# Tuning a nanobody against ribosomal protein bS20

The target is the bacterial small ribosomal subunit protein bS20: MANTKTAKKQILVSRRNQERNVHFKTMLKTSIKKARTAMAGEDKEAAKAALDAAVKRIYKSATKRLIKKQNASRKVSRLMLAFNRQFGEKAEA

The starting binder is a 114-residue nanobody: QVQLVESGGGLVQVGGSLRLSCVVSGSISRLLLIGWYRQAPGKRREMVADIMLFGTTSYAGSVKGRFTISRDNAKKTSYLQMNNVKPEDTGVYYCRLLNPGQYWGQGTQVTVSS

The site is a helical surface between the target's Lys48 and Asn84. At the outset, the binder's CDR2 loop lies around the target's Asp52 and Lys56, while CDR1 and CDR3 meet its Tyr59. Numbering runs sequentially along each chain, without an antibody scheme.

All structures and outcomes here are model predictions, plausible but never measured. Each round changes the binder and compares it with the baseline, the best design so far.

## Round 1: M52F/F54Y

How does M52F/F54Y affect the bound state?

Prediction: It is destabilised.

In the baseline's CDR2, Met52 rests against the target's Asp52, Val55 and Lys56, and Phe54 against its Lys48, Leu51, Asp52 and Phe83. The variant cannot be placed reliably. A rigid ring at 52 or an added hydroxyl at 54 may fit poorly, and the pair is dropped.

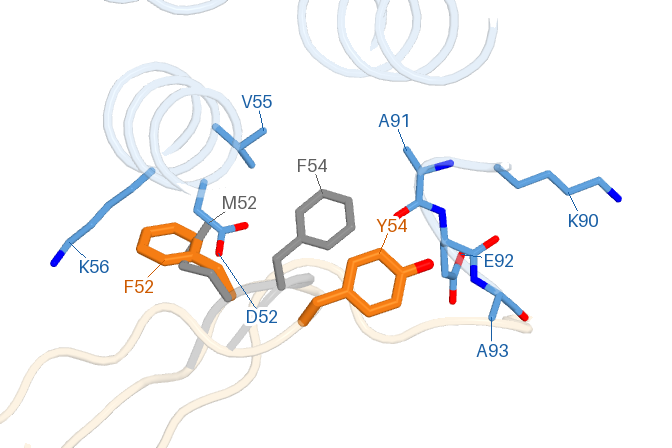
M52F/F54Y laid onto the baseline pose near Asp52, Val55 and Lys56, with old side chains gray, new ones orange and target residues blue. Each close-up shows one of several predicted models, with close polar atoms joined by dashes; only those that persist from model to model count as bonds in the text.

## Round 2: D50N

Could D50N give the binder a tighter hold?

Prediction: No, a looser one.

Asp50 in CDR2 only grazes the target's Lys56, yet its neutral counterpart leaves the model without a dependable pose. Charge attraction may matter even without close contact. Asp50 stays.

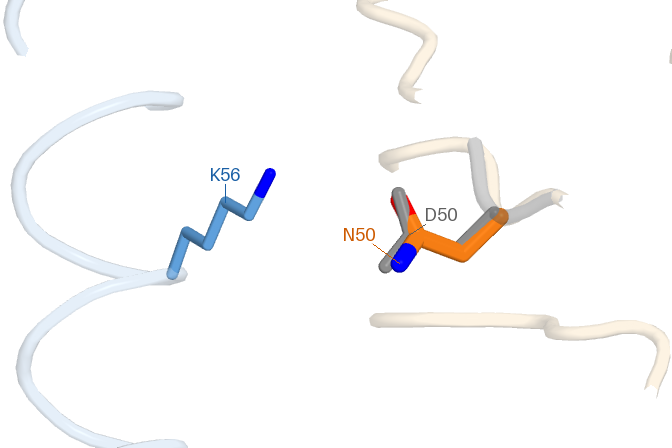
D50N laid onto the baseline pose, with the target's Lys56.

## Round 3: L32W/M52I

Does L32W/M52I make the binder less sticky?

Prediction: No, it becomes much stickier.

Leu32 in CDR1 reaches only the target's Tyr59, whereas tryptophan's broad ring spans Val55, Tyr59, Val76 and Met80. Ile52 keeps methionine's partners. The pose shifts, bringing the binder's Leu33 against the target's Lys56 and letting its Gly55 backbone hydrogen-bond to the target's Asp52.

Covering more hydrophobic surface probably helps, though neither change is tested alone. This is the new baseline.

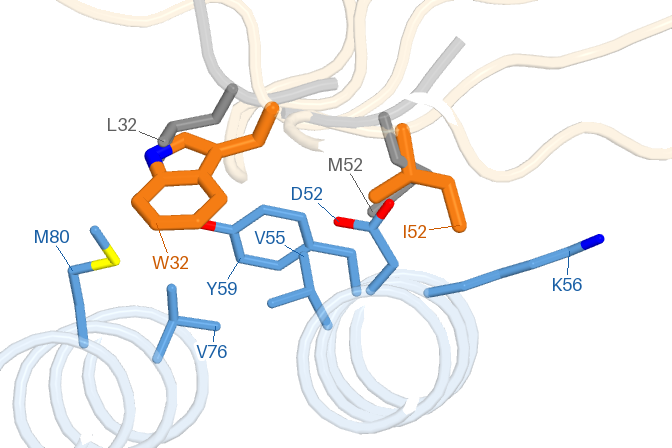
L32W/M52I with the target's Asp52, Val55, Lys56, Tyr59, Val76 and Met80.

## Round 4: G101D

Tighter or looser binding after G101D?

Prediction: Tighter.

Gly101 in CDR3 hardly reaches the target's Lys69, but aspartate forms a salt bridge with it. The charge pair apparently outweighs a lost contact between the binder's Ile52 and the target's Val55. Asp101 joins the baseline.

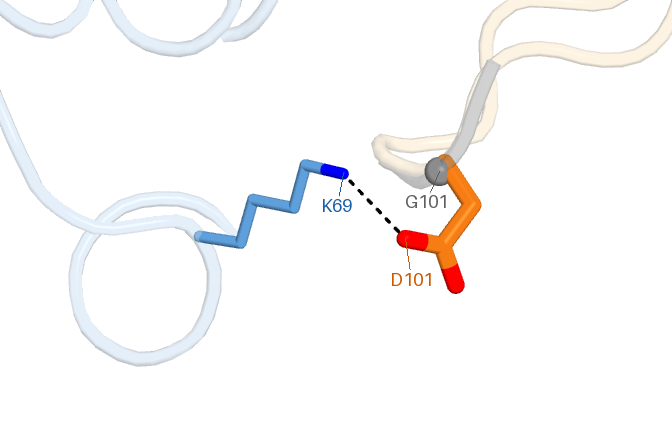
G101D with the target's Lys69.

## Round 5: L98P

What does L98P do to the bound state?

Prediction: It is strongly destabilised.

Leu98 in CDR3 leans on the target's Tyr59, and with proline no convincing complex emerges. Proline has less reach, restricts the backbone and lacks an amide hydrogen, so it may distort the loop. The baseline stands.

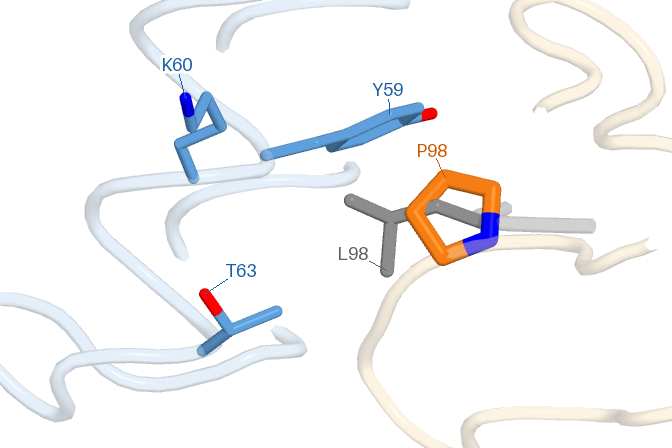
L98P laid onto the baseline pose, with the target's Tyr59, Lys60 and Thr63.

## Round 6: F54Y/S58V

Might F54Y/S58V tighten the binder's hold?

Prediction: No, the hold is far looser.

The binder's Phe54 now nestles among the target's Lys48, Leu51, Asp52, Met80 and Phe83, and its Ser58 hydrogen-bonds to the target's Lys56. Tyrosine adds a polar group to a largely greasy patch, and valine cannot make serine's bond. Either could explain why the pose becomes uncertain. Neither is kept.

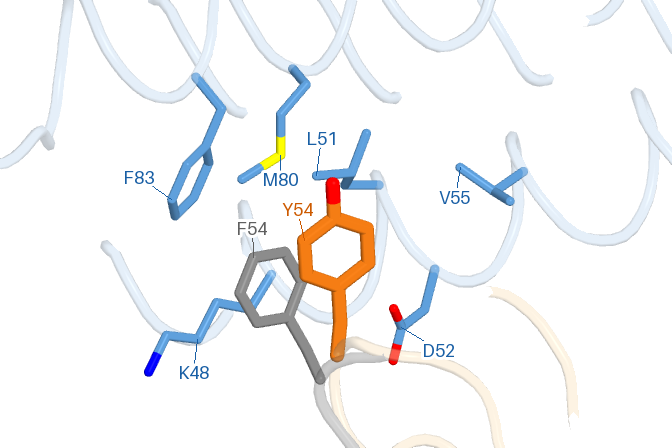
F54Y laid onto the baseline pose near the target's Leu51, Met80 and Phe83.

## Round 7: F54Y/N99Y

Is the F54Y/N99Y variant less sticky?

Prediction: Yes, much less sticky.

Asn99 in CDR3 just brushes the target's Tyr59, while the binder's Phe54 is extensively engaged. With both turned to tyrosine, the model finds no trustworthy fit, and the pair is discarded. Three setbacks now share F54Y, casting suspicion on its hydroxyl, but each includes a second change.

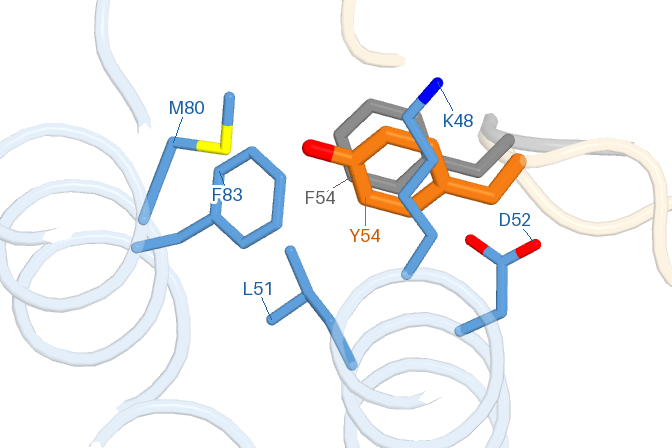
F54Y laid onto the baseline pose near the target's Lys48, Asp52 and Phe83.

## Round 8: L53I

Does L53I tighten or loosen binding?

Prediction: It tightens it.

Leu53 in CDR2 only skims the target's Asp52. Isoleucine, branching closer to the backbone, meets the target's Met80 instead, a more natural partner for a hydrocarbon. The binder's Ile52 also regains the target's Val55, while Phe54 stops pressing against its Asp52. The improved hydrophobic fit plausibly explains the gain, and Ile53 is carried forward.

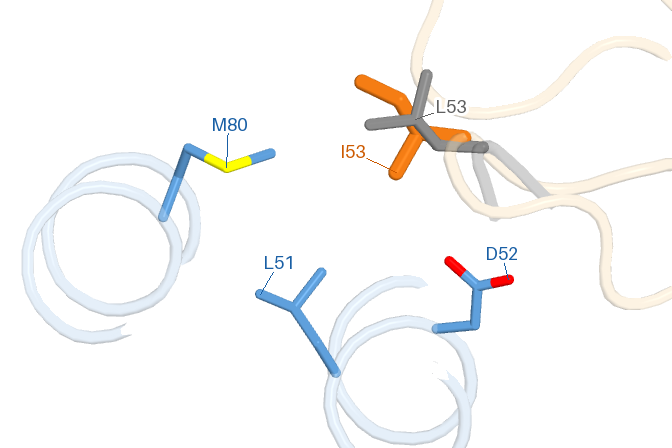
L53I with the target's Leu51, Asp52 and Met80.

## Round 9: T56I

How does the bound state respond to T56I?

Prediction: It is greatly destabilised.

Thr56 in CDR2 sits against the target's Asp52, hydrogen-bonding through both backbone and side chain. Isoleucine has no hydroxyl, and the binder adopts a different pose, with Ile56 against the target's Tyr59 and Lys69. Threonine seems to help anchor the loop, and it stays.

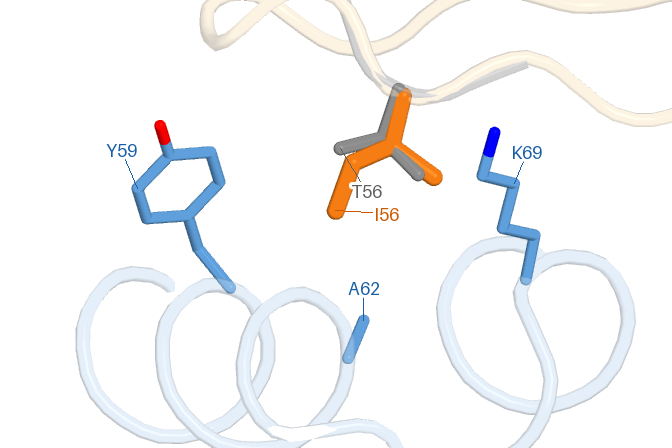
T56I with the old binder laid onto the new pose, beside the target's Tyr59, Ala62 and Lys69.

## Round 10: L33M/L98Q

Could L33M/L98Q strengthen the hold on the target?

Prediction: Yes, the hold is tighter.

In CDR1, Met33 keeps leucine's contact with the target's Lys56 and extends to Tyr59. In CDR3, Gln98 still lies against the target's Tyr59, but its amide adds hydrogen bonds to that residue's backbone and to Thr63, which leucine's side chain cannot offer. Either or both may help, and both enter the baseline.

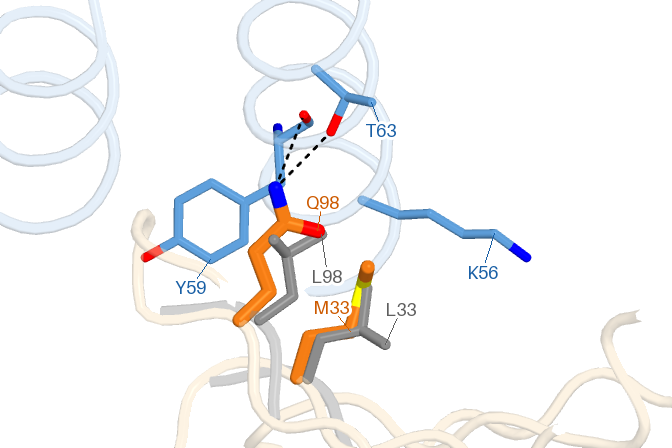
L33M/L98Q with the target's Lys56, Tyr59 and Thr63.

## Round 11: I53Y

Does the binder lose stickiness with I53Y?

Prediction: No, it is about equally sticky.

Tyr53 trades isoleucine's contact with the target's Met80 for one with Glu92, near the target's C-terminus. The binder's Phe54 also settles back against the target's Asp52. These exchanges seem to cancel, so Ile53 remains.

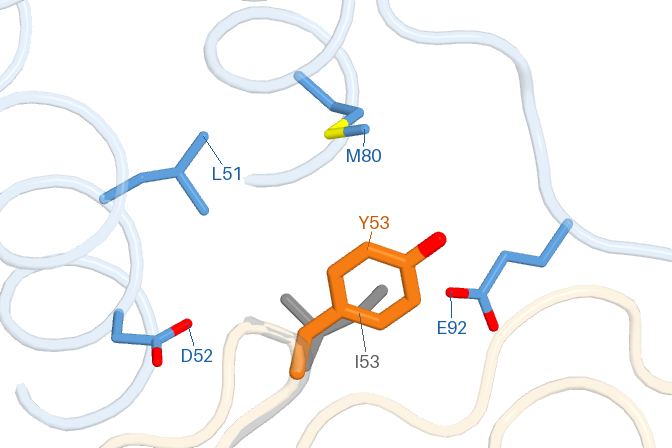
I53Y with the target's Leu51, Asp52, Met80 and Glu92.

## Round 12: I52H/N99Y

Is binding tighter or looser with I52H/N99Y?

Prediction: Far looser.

The binder's Ile52 fits against the target's Asp52, Val55 and Lys56, while Asn99 remains at the fringe of the target's Tyr59. The variant has no reliable placement. Histidine's polar ring may suit that spot poorly, but N99Y also appeared in an earlier setback, so the cause is unresolved. The baseline is unchanged.

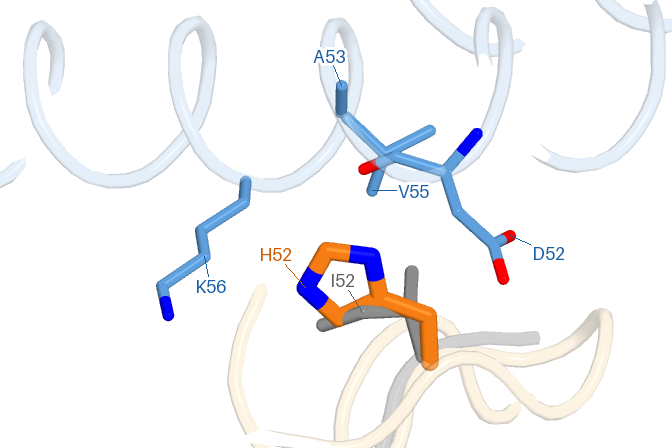
I52H laid onto the baseline pose near the target's Asp52, Val55 and Lys56.

## Round 13: P100W

What is the impact of P100W on the bound state?

Prediction: It is destabilised.

Pro100 in CDR3 touches the target's Tyr59, Lys69 and Ser73. Tryptophan gives up Lys69 and adds Ile58, Ala72 and Val76. The binder's Met33 gains the target's Val55, and Gln98 moves its hydrogen bond from Tyr59's backbone to the side chain.

However, the binder's Trp32 loses the target's Tyr59, and Asp50 loses a salt bridge it now makes with the target's Lys56. The larger ring appears to unsettle its neighbours, so proline stays.

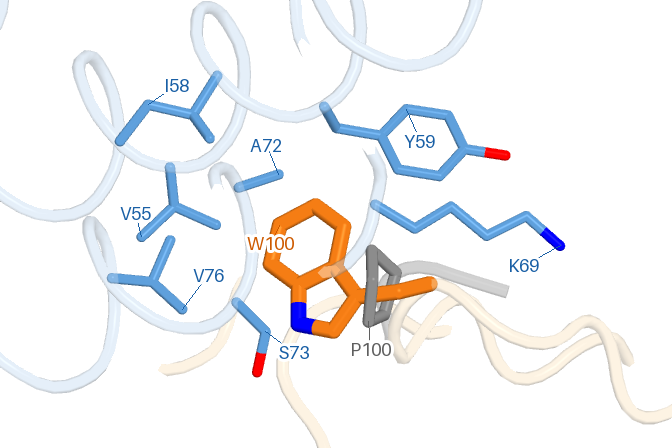
P100W with the target's Ile58, Tyr59, Lys69, Ala72, Ser73 and Val76.

## Round 14: F54G/G55D

Would F54G/G55D give a firmer hold?

Prediction: No, a much looser one.

This removes the binder's ring from the target's Lys48, Leu51, Met80 and Phe83. It also puts a negative charge at Gly55, whose backbone bonds to the target's acidic Asp52. Lost packing, repulsion or both could explain why no clear pose is found. The pair is set aside.

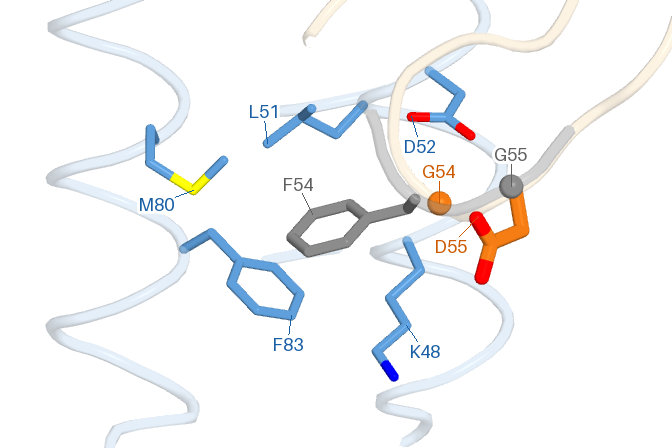
F54G/G55D laid onto the baseline pose near the target's Leu51, Asp52, Met80 and Phe83.

## Round 15: P100Y

Does P100Y leave the binder less sticky?

Prediction: Yes, less sticky.

Tyr100 keeps the target's Lys69 and Ser73 but loses Tyr59. The binder's Trp32 swaps the target's Met80 for Ser73, and Ile53 and Phe54 add contacts with the target's Asp52. As with tryptophan, Asp50's salt bridge and Gln98's bond to the target's backbone disappear. Compact proline seems to preserve this network better, and is retained.

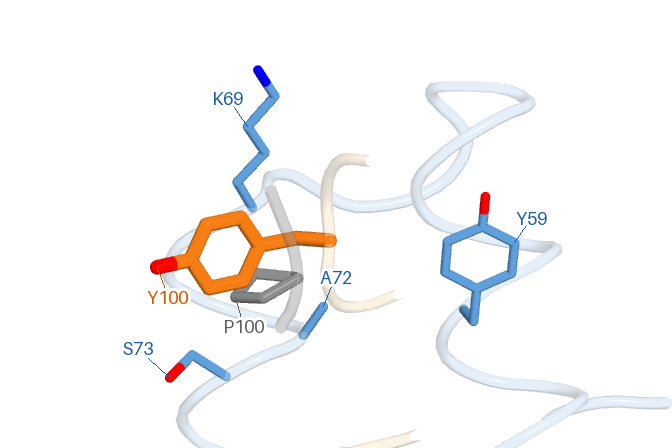
P100Y with the target's Tyr59, Lys69, Ala72 and Ser73.

## Round 16: D50W

Tighter or looser after D50W?

Prediction: Much looser.

The binder's Asp50 pairs with the target's Lys56, whereas tryptophan makes no lasting target contact. Arg30 in CDR1 also comes away from the target's Met80. Together with D50N, this suggests that negative charge matters near Lys56. The baseline keeps its aspartate.

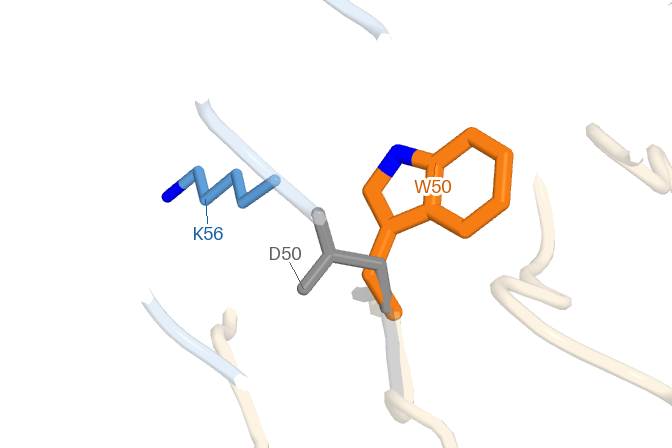
D50W with the target's Lys56.

## Round 17: I52T/Q98L

How would you characterise the bound state after I52T/Q98L?

Prediction: It is strongly destabilised.

Threonine offers the target's Val55 and Lys56 less hydrocarbon than Ile52, and Leu98 cannot make glutamine's bonds to the target's Tyr59 and Thr63. The binder's position becomes uncertain. Earlier baselines tolerate Leu98, which points toward Thr52, though it is not tested alone. Neither change is adopted.

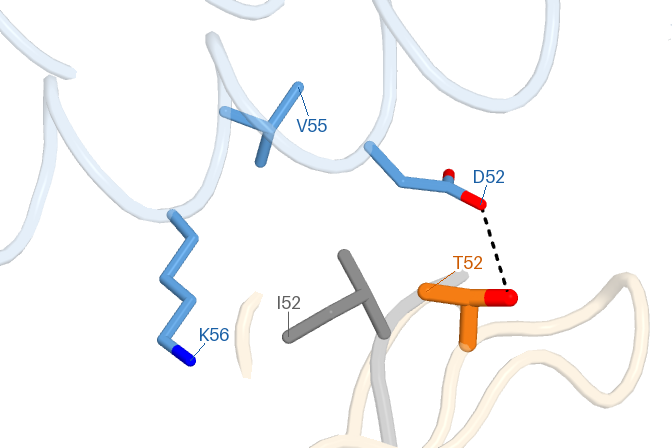
I52T with the target's Asp52, Val55 and Lys56.

## Round 18: S58E

Can S58E give the binder a tighter hold?

Prediction: No, the hold stays similar.

Glu58 in CDR2 replaces serine's hydrogen bond to the target's Lys56 with a salt bridge, but the binder's Asp50 loses its own bridge to that lysine. One acid apparently just substitutes for the other, so Ser58 stays.

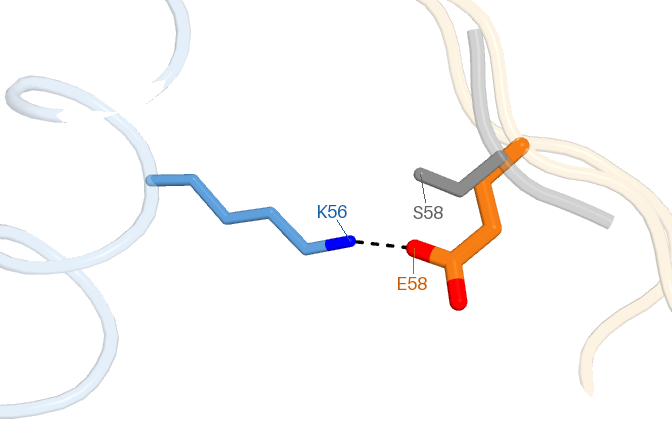
S58E with the target's Lys56.

## The resulting design

The best design comes from round 10 and carries L32W/L33M/M52I/L53I/L98Q/G101D. It is predicted to bind far better than the start, with a confidently modelled interface.

Its sequence is: QVQLVESGGGLVQVGGSLRLSCVVSGSISRLWMIGWYRQAPGKRREMVADIIIFGTTSYAGSVKGRFTISRDNAKKTSYLQMNNVKPEDTGVYYCRLQNPDQYWGQGTQVTVSS

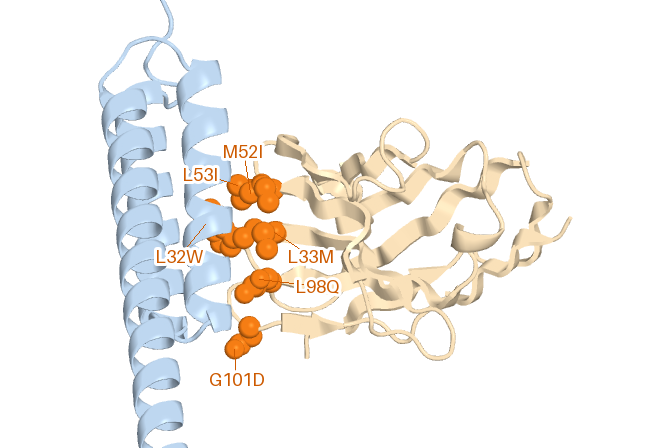
The whole final complex, with the target pale blue, the binder pale orange and side chains that differ from the start as orange spheres.

## What bS20 wants from a binder

The predictions favor hydrophobic coverage of the target's Leu51, Val55, Tyr59, Val76, Met80 and Phe83. On the binder, that means a broad aromatic at 32, phenylalanine at 54, and nonpolar chains such as Met33, Ile52 and Ile53, though 53 also tolerates tyrosine.

Around that core, they favor matched polar groups. The binder's Thr56 and the backbones of 54 and 55 hydrogen-bond to the target's Asp52, and its Gln98 bonds to the target's Tyr59 and Thr63. Each of the target's Lys56 and Lys69 is served by one acid, the binder's Asp50 and Asp101 respectively, with Ser58 also bonding to Lys56. A second acid there brings no predicted gain.

The modelled outcomes argue against removing the charge at binder position 50, replacing Thr56 with isoleucine, putting proline at 98, or swapping Pro100 for a large aromatic. Rings or polar side chains at 52, replacements for Phe54, and Val58, Asp55 and Tyr99 also look risky, although that evidence comes entirely from paired changes.